# Substitutions at the interface of a minibinder with a DUF3606 protein

The surface covered by the binder lay on a DUF3606 domain-containing protein from Acidobacteriota. It was mostly helical, with leucine, alanine and valine side chains bordered by charged residues and a short glycine-containing loop. The binder, an 80-residue minibinder, met it with helices 1 and 3.

Target sequence: MNENTASEVDNDTGNIELLQKLKAQAFGNDNDKLALALGRPVEEIEAWLGGAEIDEDAQEKIHALATVRLNSGNQAAG

Starting binder sequence: MSELRRKIEAISRIQEAIQKHLKPEIRKRGIKDEDEVSRLIESFLRYLLERNKDIKLTEEEIEDILAVMKSIFAREIKKQ

Modelled complex:
Amino acid sequence: MNENTASEVDNDTGNIELLQKLKAQAFGNDNDKLALALGRPVEEIEAWLGGAEIDEDAQEKIHALATVRLNSGNQAAG
Amino acid sequence: MSELRRKIEAISRIQEAIQKHLKPEIRKRGIKDEDEVSRLIESFLRYLLERNKDIKLTEEEIEDILAVMKSIFAREIKKQ
């Protein structure tokens, strides 16, 4: 048990949860695909998942992608 | 590894170009029709790809670029 949650508290936790959800539910747990969709280096994706601060431009893109990939696939009727 | 990195960089440049060229135009002209903005984004992306044939994107990658840009611009329209 290391310091998984010790340093991260508020805003970063909310955005990282959304990023993790996107990765798992829309991108097959593949950081390379996530980097492609966001237009950001894979190293930045990895850093964010490890607790680095997510800048405002990235936050906008993450939310936009989540809206499209998570909401679009969330229809109840087939 | 370097092929993936180059593609990511190309997508980043495409996103920047779309935002840099279309945001001022949409704001100046007061465009509020989401369908019109979507067509502008699609046309400009096609233009960029035709001029940059080195950039090979799959249909899925193109659709993600369009979806992200359309969502960002829909929010921009609402700020007006």

All structures and changes in binding were computational predictions, and none was measured in the laboratory. A script chose the substitutions, all in the binder. Each variant was built on and compared with the best design so far, termed the baseline.

## Helix 1 and the contacts with target R69

Variant 1 combined K7G, S12T and Q19M in helix 1. Binder K7 had rested on target L36, binder S12 had hydrogen-bonded to the backbone of target G39, and binder Q19 had grazed target K61. These substitutions within the binding region were predicted to disfavor binding strongly. No reliable complex was obtained. Glycine and β-branched threonine may both have destabilized the helix, although their effects were not separated.

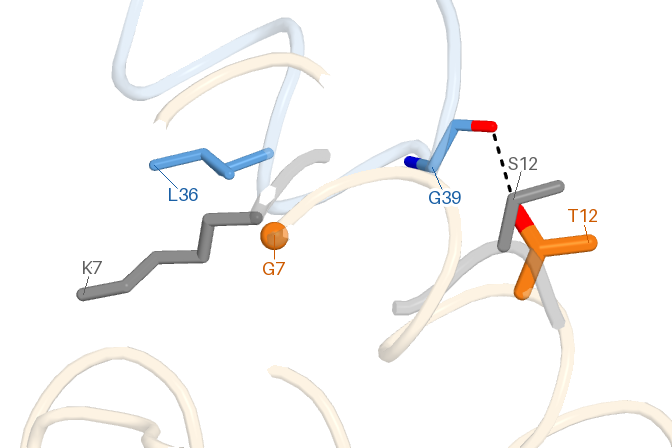
Binder S12T and K7G near target L36 and G39, with old side chains gray, new ones orange and target residues blue. Each close-up shows one of several predicted models, with close polar atoms joined by dashes; the discussion ignores those that don't recur across predictions.

Variant 2 carried I8F, E60N and D64A. Binder I8 had nestled against target A35, L36, G39 and R40, while binder E60 and D64 in helix 3 had formed salt bridges with target R69. This combination greatly weakened predicted binding, and the binder could not be placed with confidence. Loss of the acidic partners of target R69, a poorly fitting ring at binder position 8, or both could have been responsible.

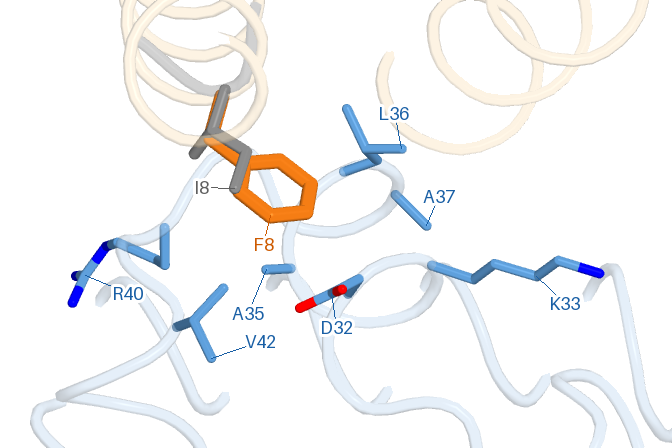
Binder I8F, overlaid on the earlier design's pose, near target A35, L36, R40 and V42.

Variant 3 introduced K7I, I11F and S12Y. Binder K7 and I11 had both contacted target L36, and binder S12 had lain against target G39. The set was computed to be highly unfavorable for binding. The binding geometry was uncertain, but aromatic side chains may have been too bulky so close to the target backbone.

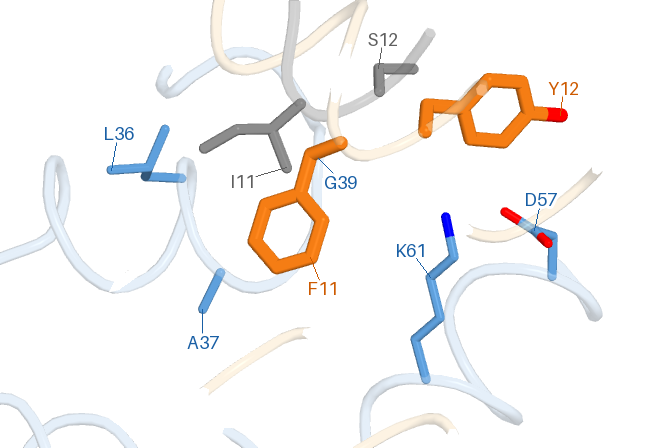
Binder I11F and S12Y with target L36, A37, G39, D57 and K61.

Variant 4 comprised I8L, I11V and D64H. Binder I8 and I11 had shared target L36, and binder D64 had paired with target R69. Following these substitutions, the modelled complex was less stable. Binder H64 hydrogen-bonded to target R69 and reached target F27, A37 and L65, while binder R75 gained salt bridges to target E56 and E60. Binder V11 stayed on target L36, but binder L8 lost target G39 and R40, and binder S12 also left G39. Detachment from this loop may have outweighed the gains in helix 3.

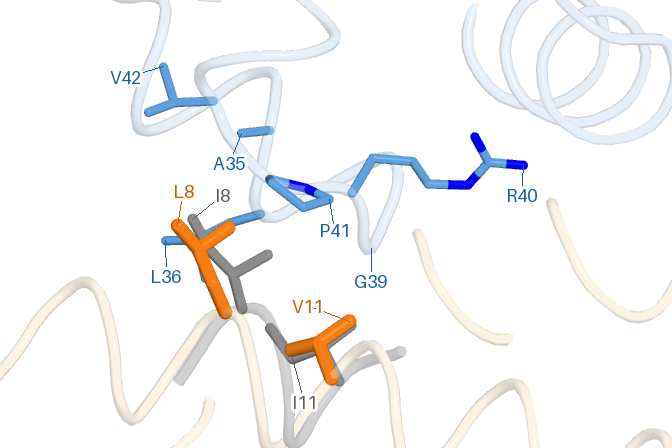
Binder I8L and I11V beside target A35, L36, G39 and R40.

Variant 5 contained L4H, R5H and I72V. Binder L4 had leaned on target D32 and L36, binder R5 had formed a salt bridge with target E43, and binder I72 had contacted target K61. These interface substitutions strongly disfavored binding in the prediction. Binder H4 retained the leucine's partners, but H5 had no persistent contact and V72 only brushed target E60. The lost salt bridge and reduced packing probably both contributed.

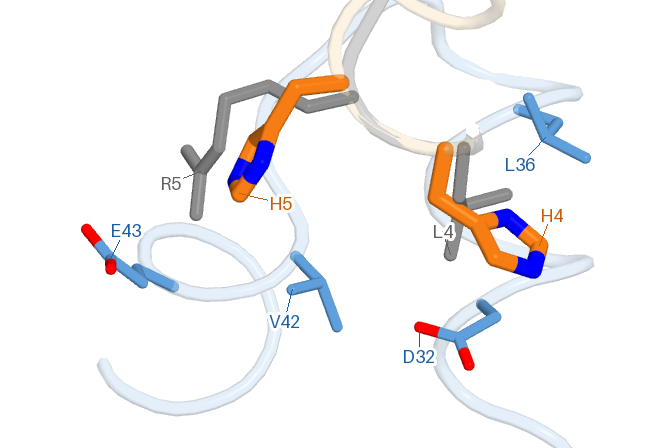
Binder L4H and R5H with target D32, L36, V42 and E43.

Variant 6 made the substitutions L4I, I11L and D64E, where the original residues had contacted target D32 and L36, target L36, and target R69, respectively. These chemically conservative changes greatly weakened predicted binding. Binder L11 and E64 kept their partners, but binder I4 lost steady contact, and binder E76 approached the similarly charged target E60. Altered branching at position 4 and repulsion between the acids were plausible causes.

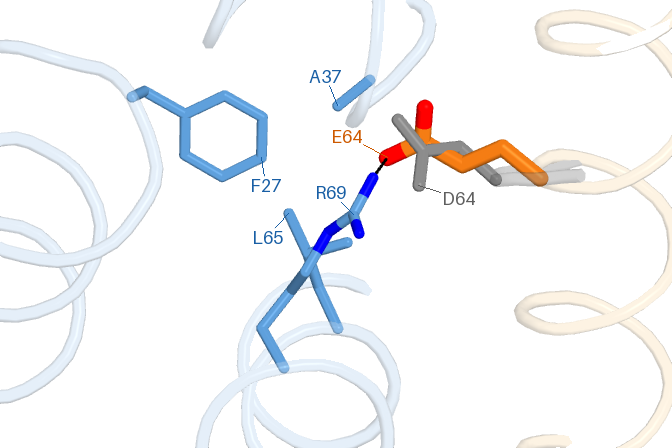
Binder D64E near target F27, A37, L65 and R69.

## Helix 3 and the surface around target L65

Variant 7 combined I11V, D64N and V68I. Binder I11 had touched target L36, binder D64 had paired with target R69, and binder V68 had rested on target L65. The combination was predicted to be favorable for binding and became the baseline. Binder N64 hydrogen-bonded to target R69 while lying against A37 and L65, binder I68 spanned target L38, K61 and L65, and binder V11 moved onto target G39. Elsewhere, binder Q15 bonded to the backbone of target L38, binder E61 met target L36, and binder R75 paired with target E60. A neutral amide and a slightly larger aliphatic group may have seated helix 3 better on this largely nonpolar patch.

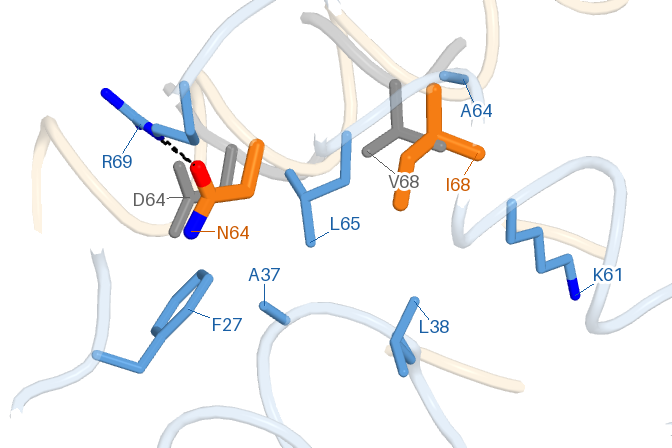
Binder V68I and D64N with target A37, L38, K61, L65 and R69.

Variant 8 added E61T and S71T in helix 3, where binder E61 had contacted target L36 and binder S71 target A64. With both threonines in place, the modelled complex was more stable, and this variant became the baseline. Each retained its predecessor's partner. Binder R75 traded its salt bridge for a hydrogen bond to target T67, binder K7 left target L36, and binder E76 drew near target E60. The threonine methyl groups may have suited their nonpolar partners, but neither substitution was tested alone.

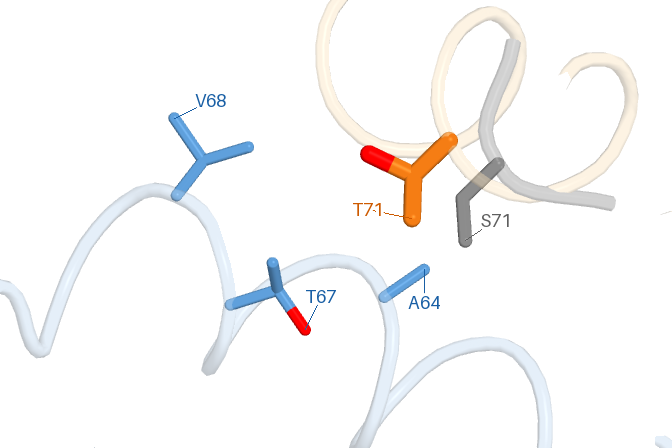
Binder S71T beside target A64, T67 and V68.

Variant 9 carried T61L, N64Q and I72Y. Binder T61 had touched target L36, and binder I72 target E60. Binder N64 had sat among target F27, A37 and L65 while bonding to R69. These substitutions in the binding region were predicted to disfavor binding. Binder L61 kept its contact and binder Y72 gained a hydrogen bond to target D57, but binder Q64 lost target F27 and L65, and binder I68 lost target K61. The longer amide still bonded to target R69 but may have fitted the adjoining patch less closely.

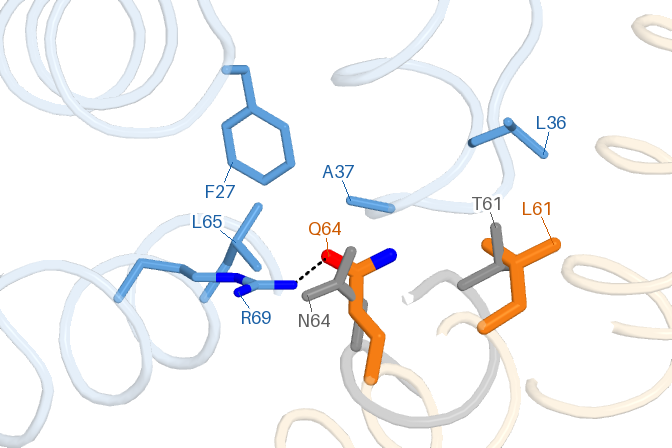
Binder N64Q and T61L with target F27, L36, A37, L65 and R69.

Variant 10 introduced I68A, T71S and R75M. Binder I68 had covered target K61 and L65, binder T71 had contacted target A64, and binder R75 had hydrogen-bonded to target T67. These smaller side chains weakened predicted binding. Binder S71 stayed on target A64, but binder A68 reached only target L65, M75 made no lasting contact, and binder T61 left target L36. Reduced nonpolar burial and loss of the arginine's hydrogen bond were likely explanations.

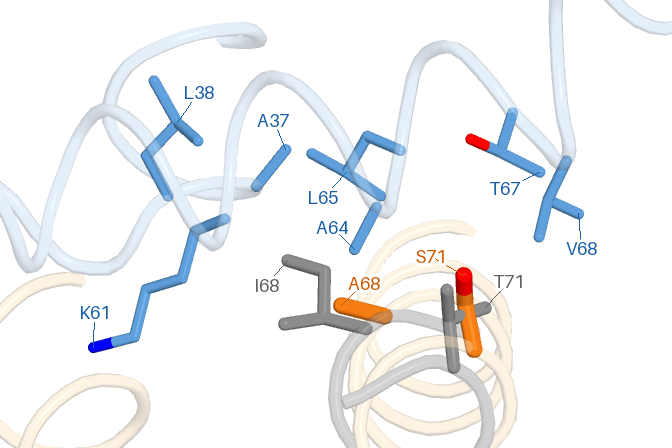
Binder I68A and T71S near target K61, A64, L65 and T67.

## The rim of the interface

Variant 11 comprised E16S, E63D and E76A. Binder E16 had lacked a regular partner, binder E63 had skimmed target R69, and binder E76 had lain near target E60. The set was computed to be favorable for binding and was carried forward as the baseline. No new contact appeared, but binder A76 no longer placed a negative charge beside target E60. Relief of this repulsion was a reasonable explanation, although E76A was not isolated.

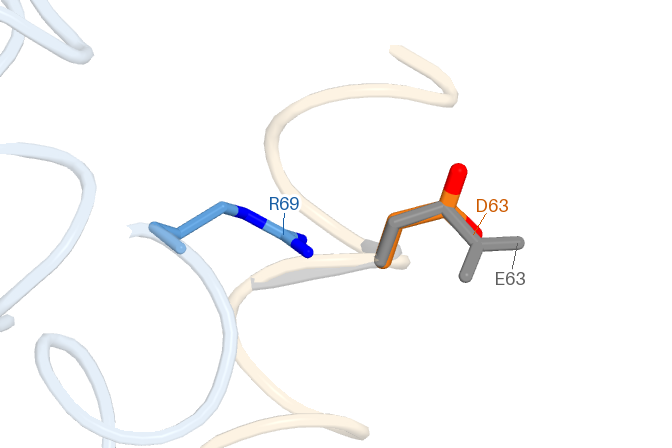
Binder E63D beside target R69.

Variant 12 contained M1S, Q19L and S38A. Binder M1 at the amino terminus and S38 in helix 2 had made no sustained contact, and binder Q19 had lightly touched target D57, E60 and K61. After these changes, the predicted complex was far less stable and had no dependable geometry. Leucine might have been poorly suited to that charged surface, but such marginal contacts did not explain the size of the loss.

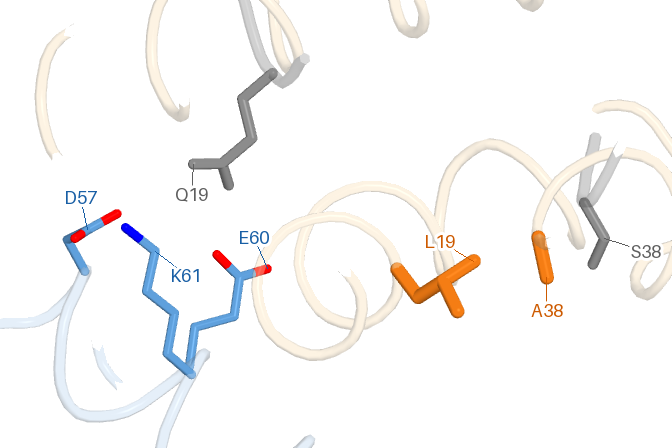
Binder Q19L and S38A, overlaid on the earlier design's pose, with target D57, E60 and K61.

Variant 13 combined S12G, K23R and S43K. In the baseline, binder S12 only grazed target G39, binder K23 grazed target E60, and binder S43 had no steady partner. The substitutions had a roughly neutral influence on predicted binding and were not retained. Contacts at these positions were unchanged. Binder Q15 lost its hydrogen bond to the backbone of target L38, suggesting that this bond was dispensable.

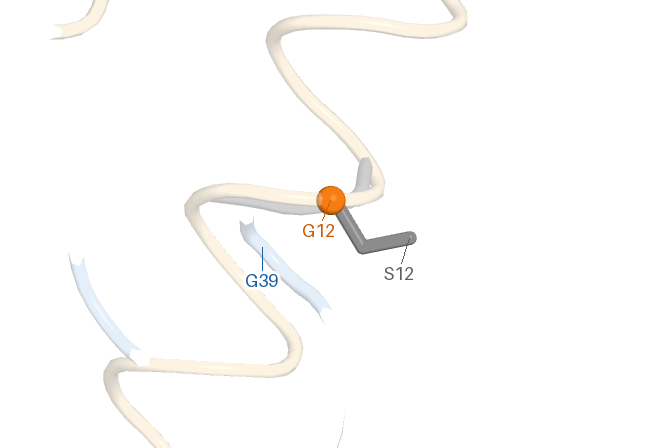
Binder S12G next to target G39.

Variant 14 paired S12G, at the edge of target G39, with D35G and E36A, which replaced helix 2 residues lacking stable target contacts. These changes left predicted binding essentially as it was, and the baseline was kept. Binder G12 remained marginal, and the bond between binder Q15 and target L38 was again lost. Removing acids that did not engage the target appeared to offer little.

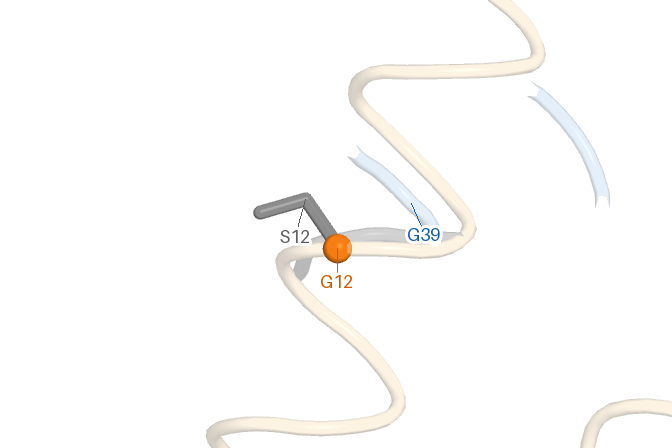
Binder S12G with target G39.

## Packing positions in helices 1 and 3 and the target G39 loop

Variant 15 carried L4F, N64I and I72R. Binder L4 had contacted target D32, binder N64 had bonded to target R69 beside F27, A37 and L65, and binder I72 had rested on target E60 and K61. The combination was predicted to be unfavorable for binding. Binder F4 added target L36, and binder R72 formed salt bridges with target D57 and E60. Binder I64, however, lost target L65 and the hydrogen bond to R69, which may have cost more than the new contacts supplied.

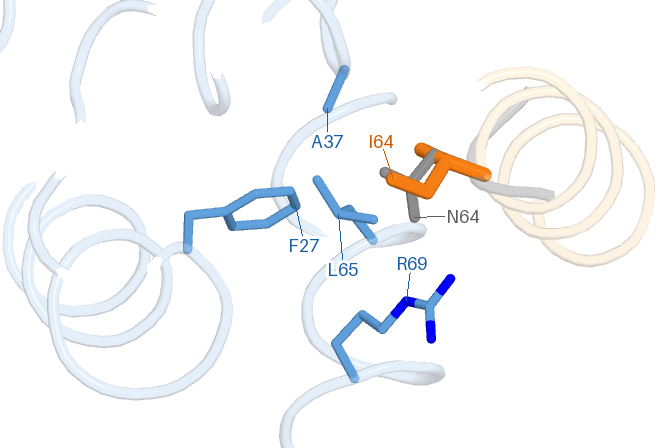
Binder N64I among target F27, A37, L65 and R69.

Variant 16 joined S12G with I62V in helix 3. Binder S12 had made glancing contact with target G39, and binder I62 had no consistent partner. Following the substitutions, the modelled complex was about equally stable, and the baseline stood. Contacts were unchanged, consistent with a minor role for the serine side chain in this background.

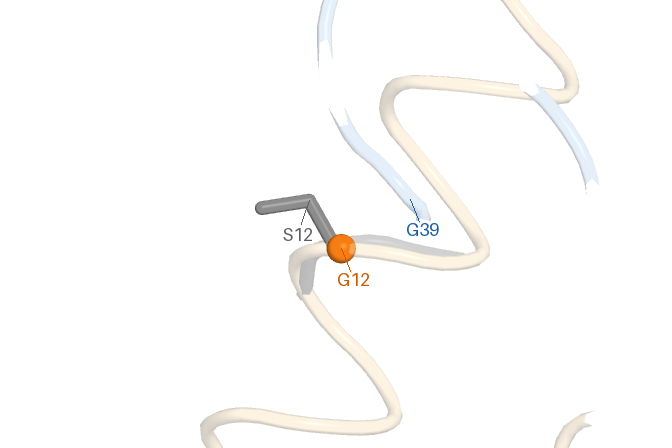
Binder S12G alongside target G39.

Variant 17 introduced I68W and R75F. Binder I68 had lain across target K61 and L65, and binder R75 had hydrogen-bonded to target H63 and T67. These aromatic substitutions within the binding region were predicted to disfavor binding strongly. Binder W68 contacted target K61 and A64 but no longer L65, and binder F75 found no steady partner. The indole was probably too large for its site, while phenylalanine could not replace the arginine's hydrogen bonds.

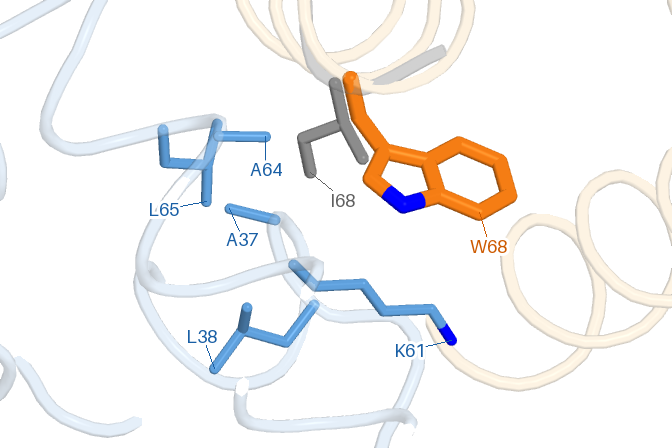
Binder I68W with target A37, L38, K61, A64 and L65.

Variant 18 comprised I8F and T71V. Binder I8 had fitted against target A35, L36, G39 and R40, and binder T71 against target A64. The pair weakened predicted binding. Binder V71 kept its contact, whereas binder F8 left target G39 and extended to P41 and V42. The backbone hydrogen bond accepted from or offered to binder Q15 moved from target L38 to A37, suggesting that the ring had displaced helix 1.

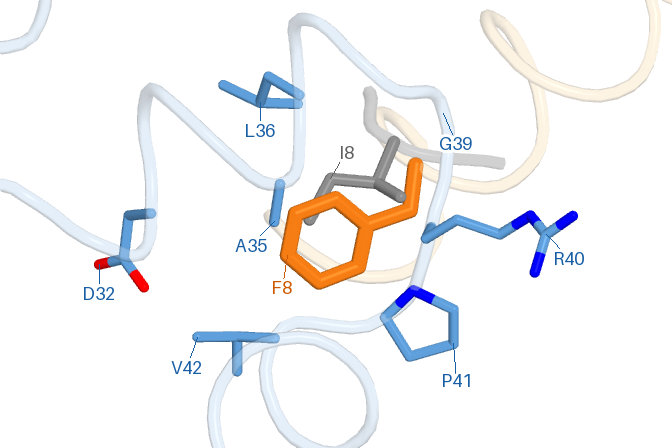
Binder I8F near target A35, L36, G39, R40, P41 and V42.

Variant 19 combined S12G, L49I and T71V. Binder S12 had brushed target G39, binder L49 in helix 2 had lacked persistent contact, and binder T71 had rested on target A64. The set was computed to be approximately neutral for binding and was not adopted. Binder V71 preserved the contact, implying that the threonine hydroxyl was unnecessary and that I8F was the likelier cause of the loss in variant 18.

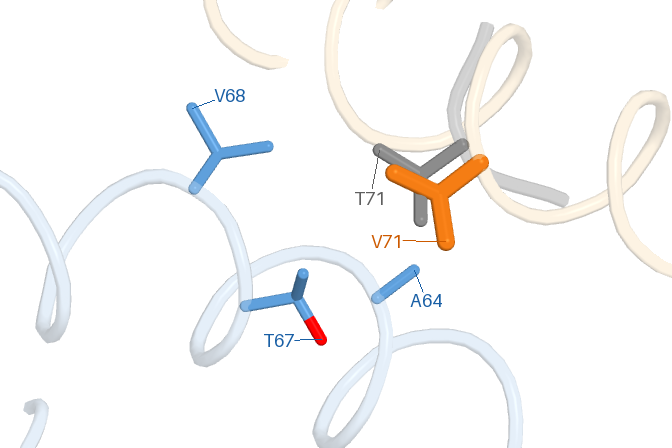
Binder T71V beside target A64, T67 and V68.

## The interface as a whole

The best design was variant 11, which carried I11V, E16S, E61T, E63D, D64N, V68I, S71T and E76A. Its interface was modelled with confidence, and its predicted binding was far better than that of the starting design.

Final binder sequence: MSELRRKIEAVSRIQSAIQKHLKPEIRKRGIKDEDEVSRLIESFLRYLLERNKDIKLTEETIDNILAIMKTIFARAIKKQ

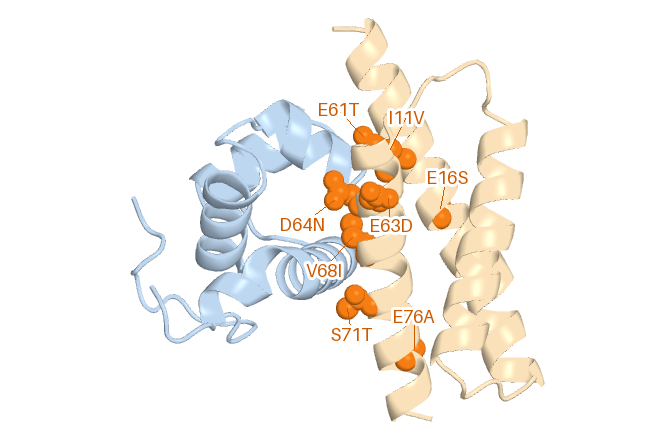
The final complex, with the target pale blue, the binder pale orange and side chains differing from the start shown as orange spheres.

Because substitutions were made in groups, preferences at single positions remained inferences. In helix 1, the predictions favored moderately sized aliphatic residues: binder L4 on target D32, binder I8 against target A35, L36, G39 and R40, and binder V11 on target G39. Binder Q15 provided a hydrogen bond to target K61, and position 12 accommodated serine or glycine.

In helix 3, they favored a short neutral amide at binder position 64, able to bond to target R69 while lying against F27, A37 and L65. Isoleucines at binder positions 68 and 72 covered target E60, K61 and L65. Small side chains completed the packing, with binder T61 on target L36, binder A67 on target V68, and threonine or valine at position 71 on target A64. Binder R75 supplied hydrogen bonds to target H63 and T67.

The predictions favored avoiding an acid at binder position 76, near target E60, and aromatic residues at binder positions 8, 11, 12 and 68. They also went against variants with nonpolar replacements at binder positions 19, 64 or 75, and those that gained peripheral salt bridges while giving up central contacts.